The target is a bacterial dimeric dUTPase.

Target sequence: MDKFDELFDLQNALNKRIGVDTDNMSDEEKTKWVLNYTRAMQQEMSELIDSVPWKWWAKYQEFDEQNAKVEVVDLFHFVISLAQVLGMSPEDVHAAYTKKNKVNHDRQDSGYSKKDEDDSRHI

Starting binder sequence: MTRDERIRRLRRWLRVALPHVADDAGLEYLVVVAVLDGRLRLDRDSARRLARALRHRARIAQDAEFREAFRELMRYVASRAGLEIDDDQ

Structure prediction before any mutation:
């Protein structure tokens, strides 16, 4: 089992231990939890932003690097849970990622000849 | 560690459950976060709903440490709202 598979298993086990079950959702339930988890992720992104000195006009700010790293991990908890809501396995995520990554490289190498619409709409 | 700092650590630890708690309580997620951060006080009815949602999560949690974490959040919400929480009600 590679590390990516392990993260999905750990997240599923954690979620069940805290009483969260993302399995076998109806389309209505998937819609609801995609929206709810997205709102939670927006809050985590705000906490990550506040970990860095983003206020260029301010005299004193700290870069809380440790908290920023914690917030990145917190986002992984929600992204993986969201993938599980959508019924994605770690293999599904990997396959979709590598397919899209290859399409982007091919376009850059060939210049702007033509766009393949199937690549942008299907994973 | 202060009580507020303890509650923030528990919030972060249980984060994936908190959207479900908010949904159970009929509250926005950001409202639940603000309450647990000590930045907002709820009206009595909303605080009761939130405390009951946290109690429900404590009941269904699989281990003692998660059950106690949810109970600690529940007691914090009730204390801030001046509620007497009856775990059997």

All structures here are computed, and every verdict on binding comes from a prediction of the interface, not a measurement.

The first variant makes the binder changes D23N and F66H, and is predicted to impair binding. In the parent sequence, meaning the best design so far, D23 on helix 1 forms a salt bridge with target K32 and rests against target W33, while F66 on helix 4 covers target L14, R17 and I18. Asparagine removes the charge and histidine is more polar than phenylalanine, so either could be costly. The variant cannot be placed reliably on the target, and neither change is kept.

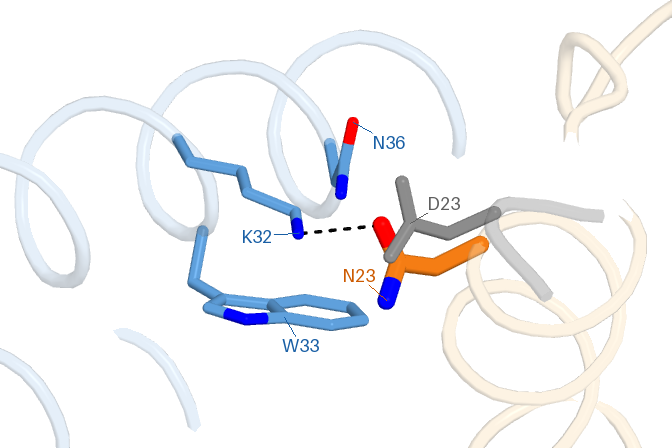
D23N beside target K32, W33 and N36, with the old side chain in gray, the new one in orange and target residues in blue. These views use one predicted model apiece and draw its polar contacts as dashes; the description keeps to bonds found in a majority of the models.

V16Y with P19L is also predicted to impair binding. Both original residues lie on helix 1 against target Y37 and F78. Larger side chains may crowd this shared aromatic patch, although the new contacts are too uncertain to confirm it.

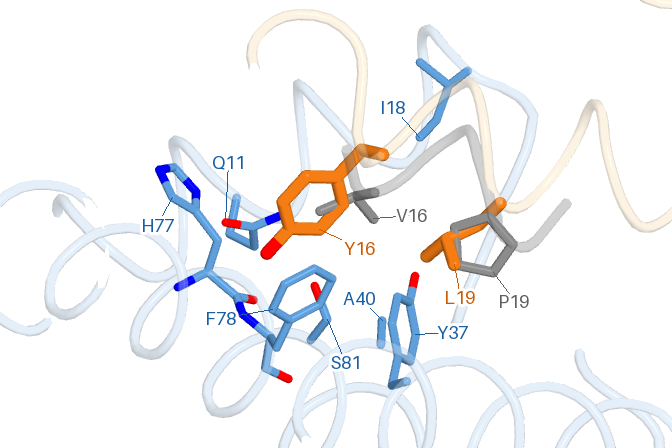
V16Y and P19L among target residues including I18, Y37, H77 and F78.

Combining V16F and R57F is predicted to impair binding severely. The small valine beside target Y37 and F78 becomes a bulky ring, and helix 3 loses the arginine that hydrogen bonds to the backbone of target G19. A phenylalanine side chain cannot make that bond, but no dependable pose emerges and the two effects cannot be separated.

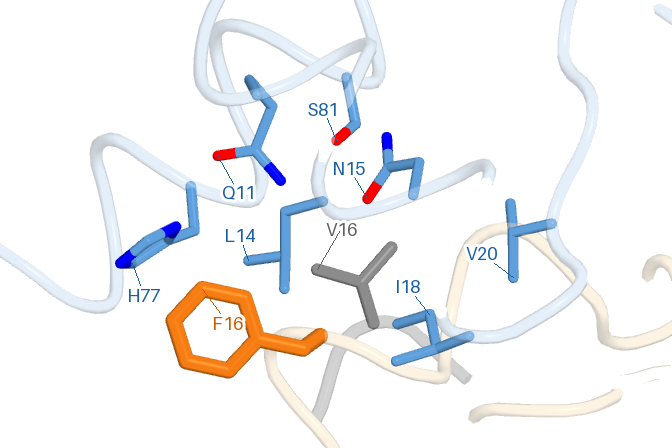
V16F laid onto the parent's pose, near target L14, N15, I18 and H77.

Y29N and I60L together are predicted to impair binding greatly. Binder Y29 on helix 2 lies against target A40 and Q43, and binder I60 on helix 3 touches target G19. Asparagine offers much less packing surface than tyrosine, while leucine mainly alters the branching of the side chain. Either may matter, as the new arrangement is unresolved.

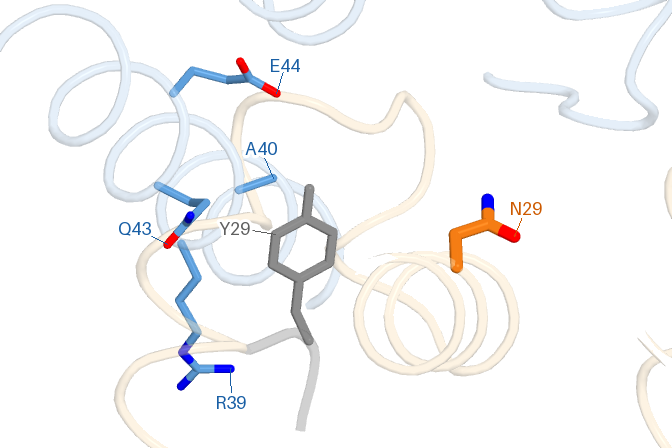
Y29N superimposed on the parent's pose, with target R39, A40, Q43 and E44.

The variant carrying L14A and F66R is predicted to impair binding. The binder's L14, on helix 1, only grazes target I18, whereas its F66 sits against target L14, R17 and I18. An arginine at 66 could put positive charge beside target R17, and alanine might loosen the binder's own packing. Both are inferences without a trustworthy pose behind them.

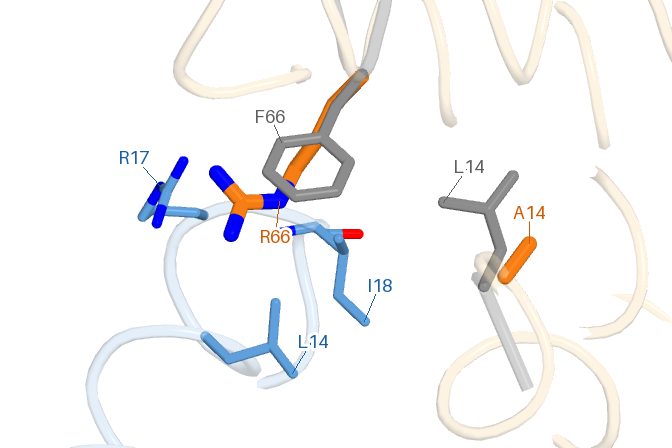
F66R and L14A laid onto the parent's pose, beside target L14, R17 and I18.

H20M plus R57T is predicted to impair binding. Binder H20 on helix 1 nestles against target V20 and W33 and hydrogen bonds to target Y37. Methionine is a poor substitute in that bond, and threonine is probably too short to reach the backbone of target G19 as R57 does. Where the new side chains settle is uncertain.

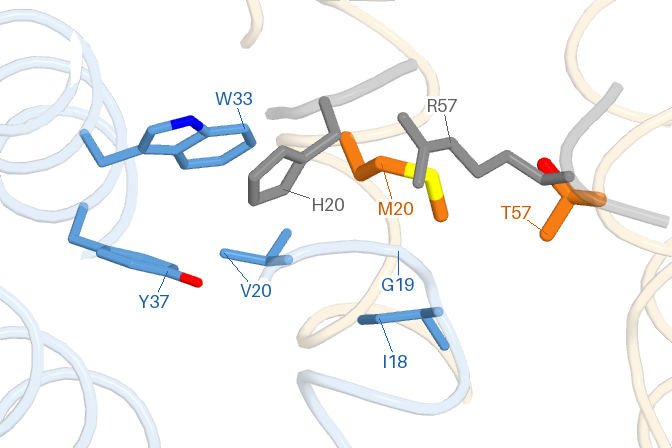
H20M and R57T with target I18, G19, V20, W33 and Y37.

Pairing V16F with D23Q is predicted to impair binding. Glutamine cannot preserve the salt bridge to target K32, and phenylalanine needs more room than the valine next to target Y37 and F78. The complex is not modelled with confidence, and since V16F again has a partner, its own effect is unknown.

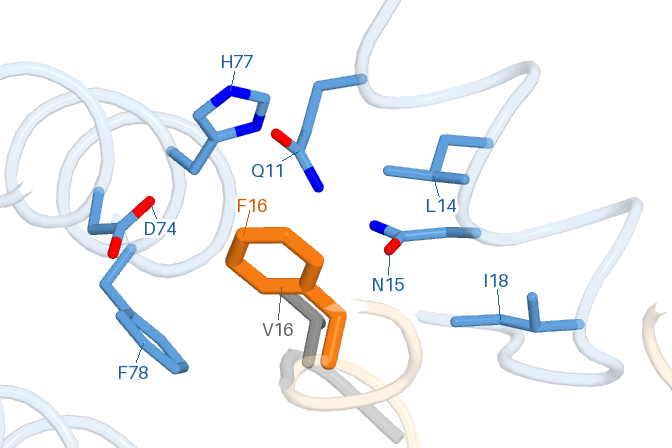
V16F surrounded by target residues including L14, I18, H77 and F78.

With V16L and Y29I, binding is predicted to stay about the same. Binder L16 keeps contact with target F78 and trades target Y37 for L14 and H77. Binder I29 meets target R39 in place of A40 and Q43. Elsewhere, binder V33 gains target Q43, while binder A17 and P19 lose target I18 and F78, respectively. The gains and losses seem to balance, and the starting design remains the parent sequence.

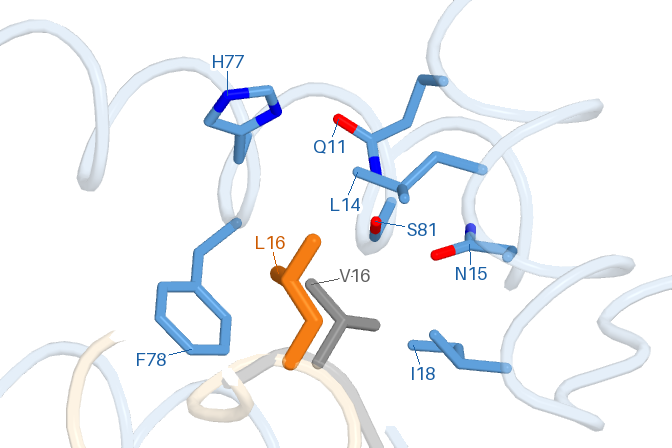
V16L near target L14, I18, H77 and F78.

Y29Q with F70A is predicted to impair binding sharply. Two aromatic rings disappear at once: Y29 from beside target A40 and Q43, and F70, on helix 4, from beside target I18. Lost nonpolar surface is a plausible cause, though there is no reliable structure in which to check it.

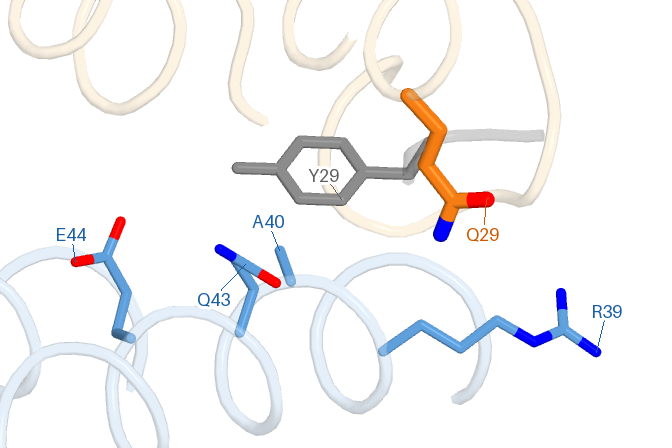
Y29Q overlaid on the parent's pose, with target R39, A40, Q43 and E44.

The changes H20E and F70V are predicted to impair binding. Glutamate brings a charge to the position that meets target V20, W33 and Y37, where shedding its water could be expensive. Valine has less reach toward target I18 than phenylalanine. The variant's own contacts remain undetermined.

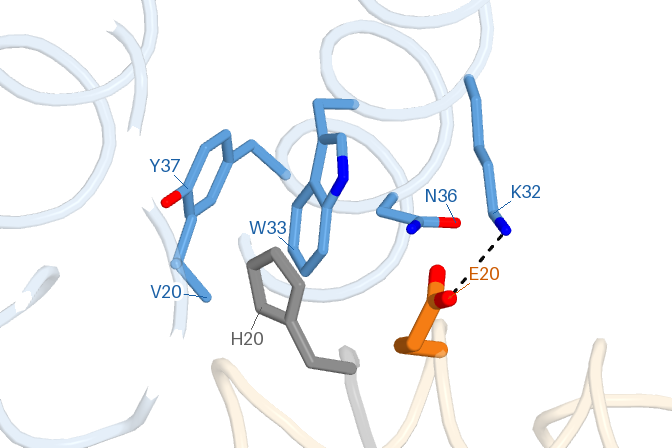
H20E beside target V20, K32, W33, N36 and Y37.

A variant with A61S and F70W is predicted to impair binding. Binder A61 lies in a loop and only brushes target R17, while F70 leans on target I18. Tryptophan remains aromatic but may be too bulky for this spot. With no settled pose, an effect of the serine cannot be excluded.

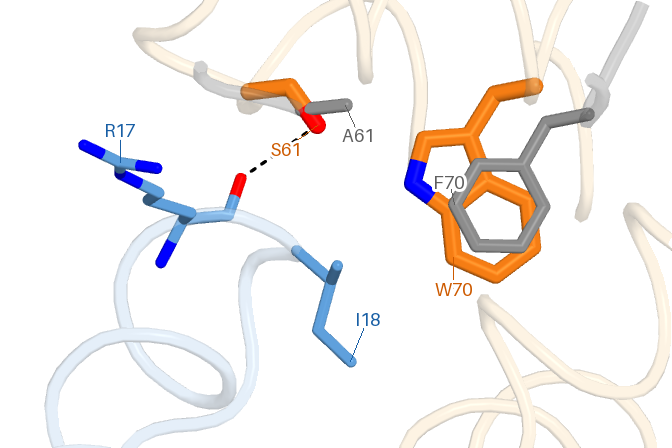
A61S and F70W next to target R17 and I18.

P19I and A61T are likewise predicted to impair binding. The compact proline fits against target Y37 and F78 and also constrains the binder's backbone, so isoleucine could disturb both packing and helix shape. Threonine adds bulk near target R17. The model does not place either replacement with confidence.

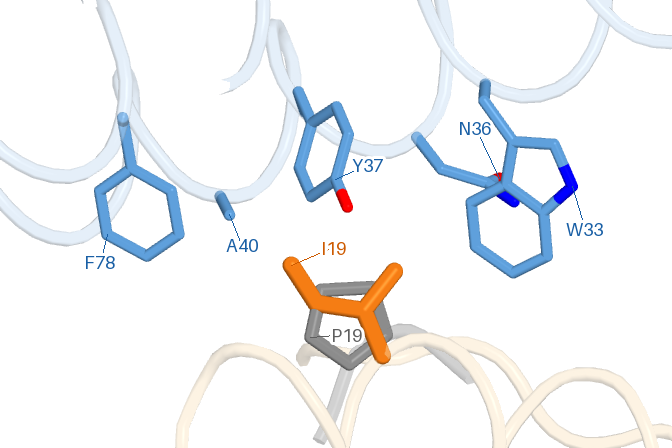
P19I with target W33, N36, Y37, A40 and F78.

The neighboring changes P19R and H20L are predicted to impair binding. In the parent sequence these positions together cover target V20, W33, Y37 and F78. Arginine brings a long, charged side chain to that largely nonpolar surface, and leucine cannot hydrogen bond to target Y37. Either could explain the result, but the new geometry is uncertain.

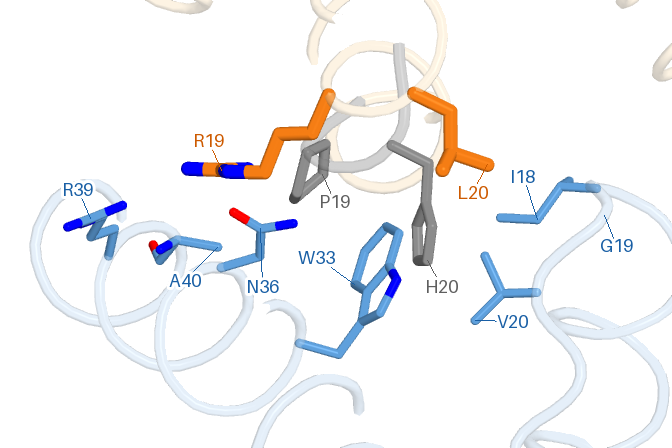
P19R and H20L near target residues including V20, W33, N36 and A40.

I60H combined with F70W is predicted to impair binding. A polar ring replaces the isoleucine at target G19, and a larger ring replaces the phenylalanine at target I18, with no clear docking arrangement resulting. Smaller and larger residues at binder position 70 have now both fared poorly, though always alongside another change. The parent sequence is still the starting design.

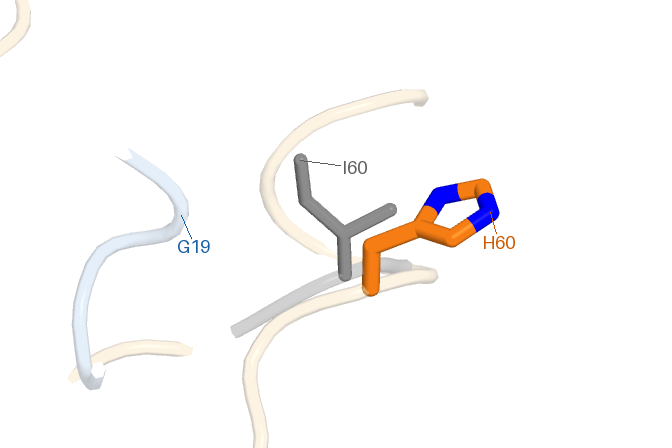
I60H laid onto the parent's pose, beside target G19.

V16F with L30S is predicted to improve binding. Binder F16 lies against target L14 and I18, whereas valine touches Y37 and F78, and those aliphatic side chains are natural partners for a phenyl ring. On helix 2, S30 hardly reaches target Q43, which L30 contacts, and binder V33 takes up that contact. Binder R15 also gains a salt bridge to target E71, and binder Y29 a hydrogen bond to target E44.

The earlier setbacks with V16F may therefore reflect its partners, R57F and D23Q, or the ring may need the smaller residue at 30. No variant isolates either change, and both enter the parent sequence.

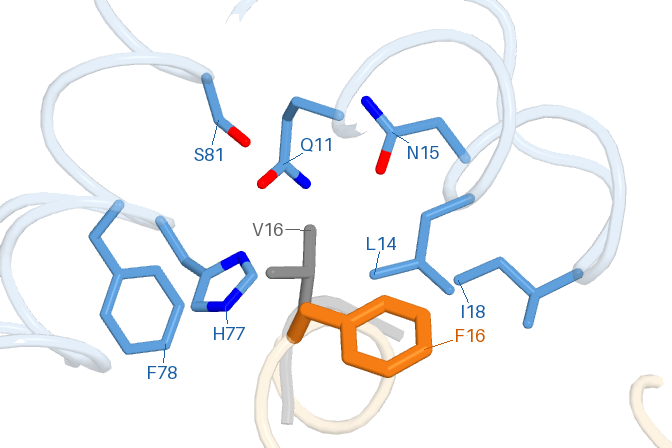
V16F among target residues including L14, I18, H77 and F78.

R15F and V33S together are predicted to improve binding greatly. In the parent sequence, R15 on helix 1 forms salt bridges with target E44, E47, E71 and D74 and touches target F78. F15 gives up the bridges and lies against target D74, H77 and F78. Salt bridges must repay the cost of stripping water from their charges, so a ring beside histidine and phenylalanine may be the better bargain even in acidic surroundings.

On helix 2, S33 only skims target Q43 and E47, where valine presses against Q43. Binder D23 gains a hydrogen bond to target N36, and binder A17 loses target I18. Both changes are carried forward.

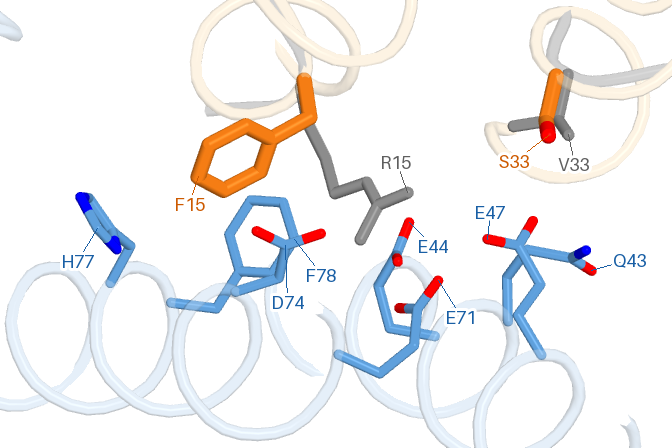
R15F and V33S with target Q43, E44, E47, E71, D74, H77 and F78.

F15R with D23E is predicted to impair binding. The restored arginine recovers its salt bridges but lacks phenylalanine's contact with target H77. Binder E23 keeps the same partners as aspartate, target K32, W33 and N36. Binder S33 even gains a hydrogen bond to target E47, and binder D37 no longer sits close to that like charge. Because position 23 changes so little, the result suggests that phenylalanine suits position 15 better than arginine, although a cost from the longer glutamate is possible. The parent sequence keeps F15 and D23.

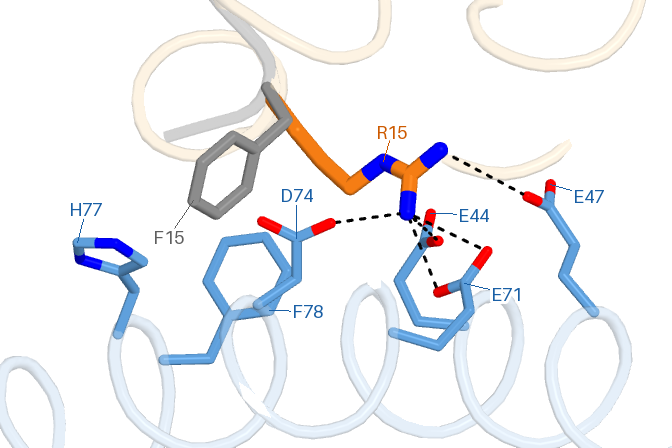
F15R beside target E44, E47, E71, D74, H77 and F78.

The pair Y29I and R57Y is predicted to improve binding. Binder Y29 contacts target A40, Q43 and F78 and hydrogen bonds to target E44, while I29 rests on target R39 and A40. Binder R57, which in this parent bonds to the backbone of target I18, gives way to a tyrosine that scarcely meets that residue.

These local contacts do not explain the gain, which may come from a wider adjustment. Binder P19, H20 and S33 gain packing against target A40, Y37 and Q43, respectively, and the close approach of binder D37 to target E47 is relieved, although binder F66 loses target I18. Both changes join the parent sequence, with neither credited alone.

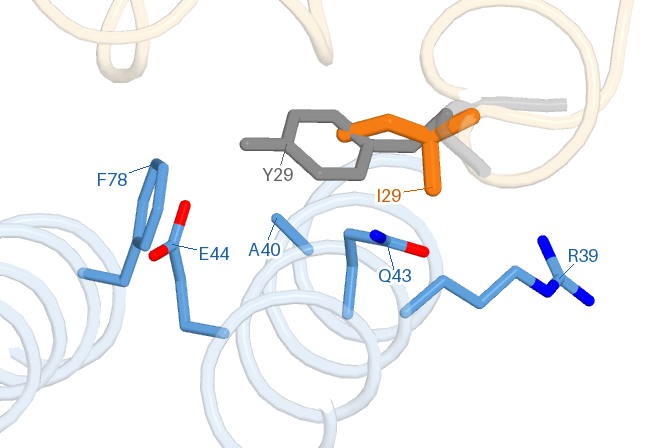
Y29I near target R39, A40, Q43, E44 and F78.

F15N and F66I are predicted to impair binding. Binder N15 hydrogen bonds to target E44 and D74 but loses the ring's contacts with target H77 and F78. Binder I66 retains target R17 and lets go of target L14. Elsewhere, binder H20 shifts its packing from target Y37 to I18, binder D63 settles against target R17, and binder D37 again approaches target E47. Polar bonds at 15 once more seem a poor exchange for aromatic packing, though F66I may share the cost. Neither change is kept.

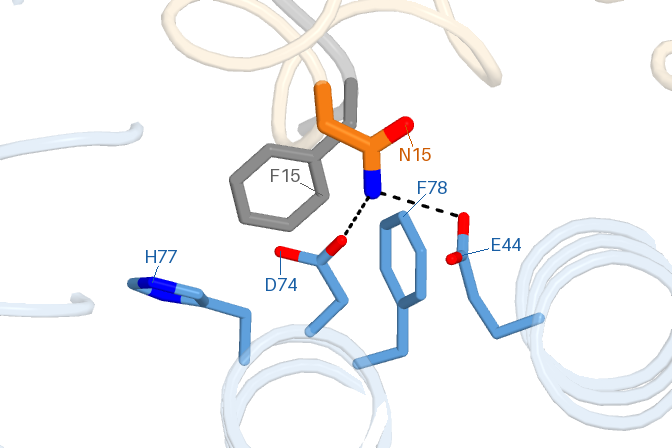
F15N with target E44, D74, H77 and F78.

The best design overall carries R15F, V16F, Y29I, L30S, V33S and R57Y. Its interface is modelled with confidence, and these changes together are predicted to improve binding greatly over the start.

Final binder sequence: MTRDERIRRLRRWLFFALPHVADDAGLEISVVSAVLDGRLRLDRDSARRLARALRHYARIAQDAEFREAFRELMRYVASRAGLEIDDDQ

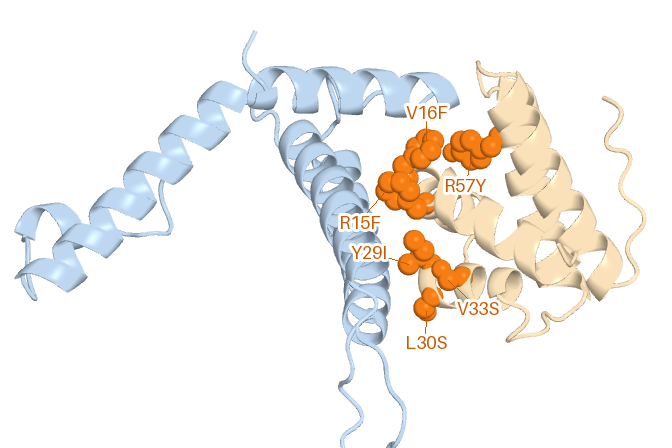
The whole final complex, with the target in pale blue, the binder in pale orange and side chains that differ from the start as orange spheres.

Against this target, the predictions favor a binder whose first helix presents two aromatic residues: F15 against target D74, H77 and F78, and F16 against target L14 and I18. Further along that helix, they favor a compact P19 at target Y37, A40 and F78, and a ring that can hydrogen bond, H20, at target V20, W33 and Y37. Complementary charges flank this patch, with binder R11 pairing with target E47 and binder D23 with target K32.

On helix 2, the favored combination is a nonpolar I29 against target R39 and A40, with small serines at 30 and 33. Around target L14, R17 and I18, the best design retains the hydrophobic binder residues I60, F66 and F70, while its loop holds target R17 through a backbone hydrogen bond from Q62 and a salt bridge from D63.

The predictions disfavor variants that put arginine or asparagine at binder position 15, neutralize D23, place a polar amide at 29, or replace P19, H20, I60, F66 or F70. Because the changes come in pairs, these preferences are inferences. The best supported is at position 15, where aromatic packing is predicted to serve binding better than pairing with the target's nearby acids.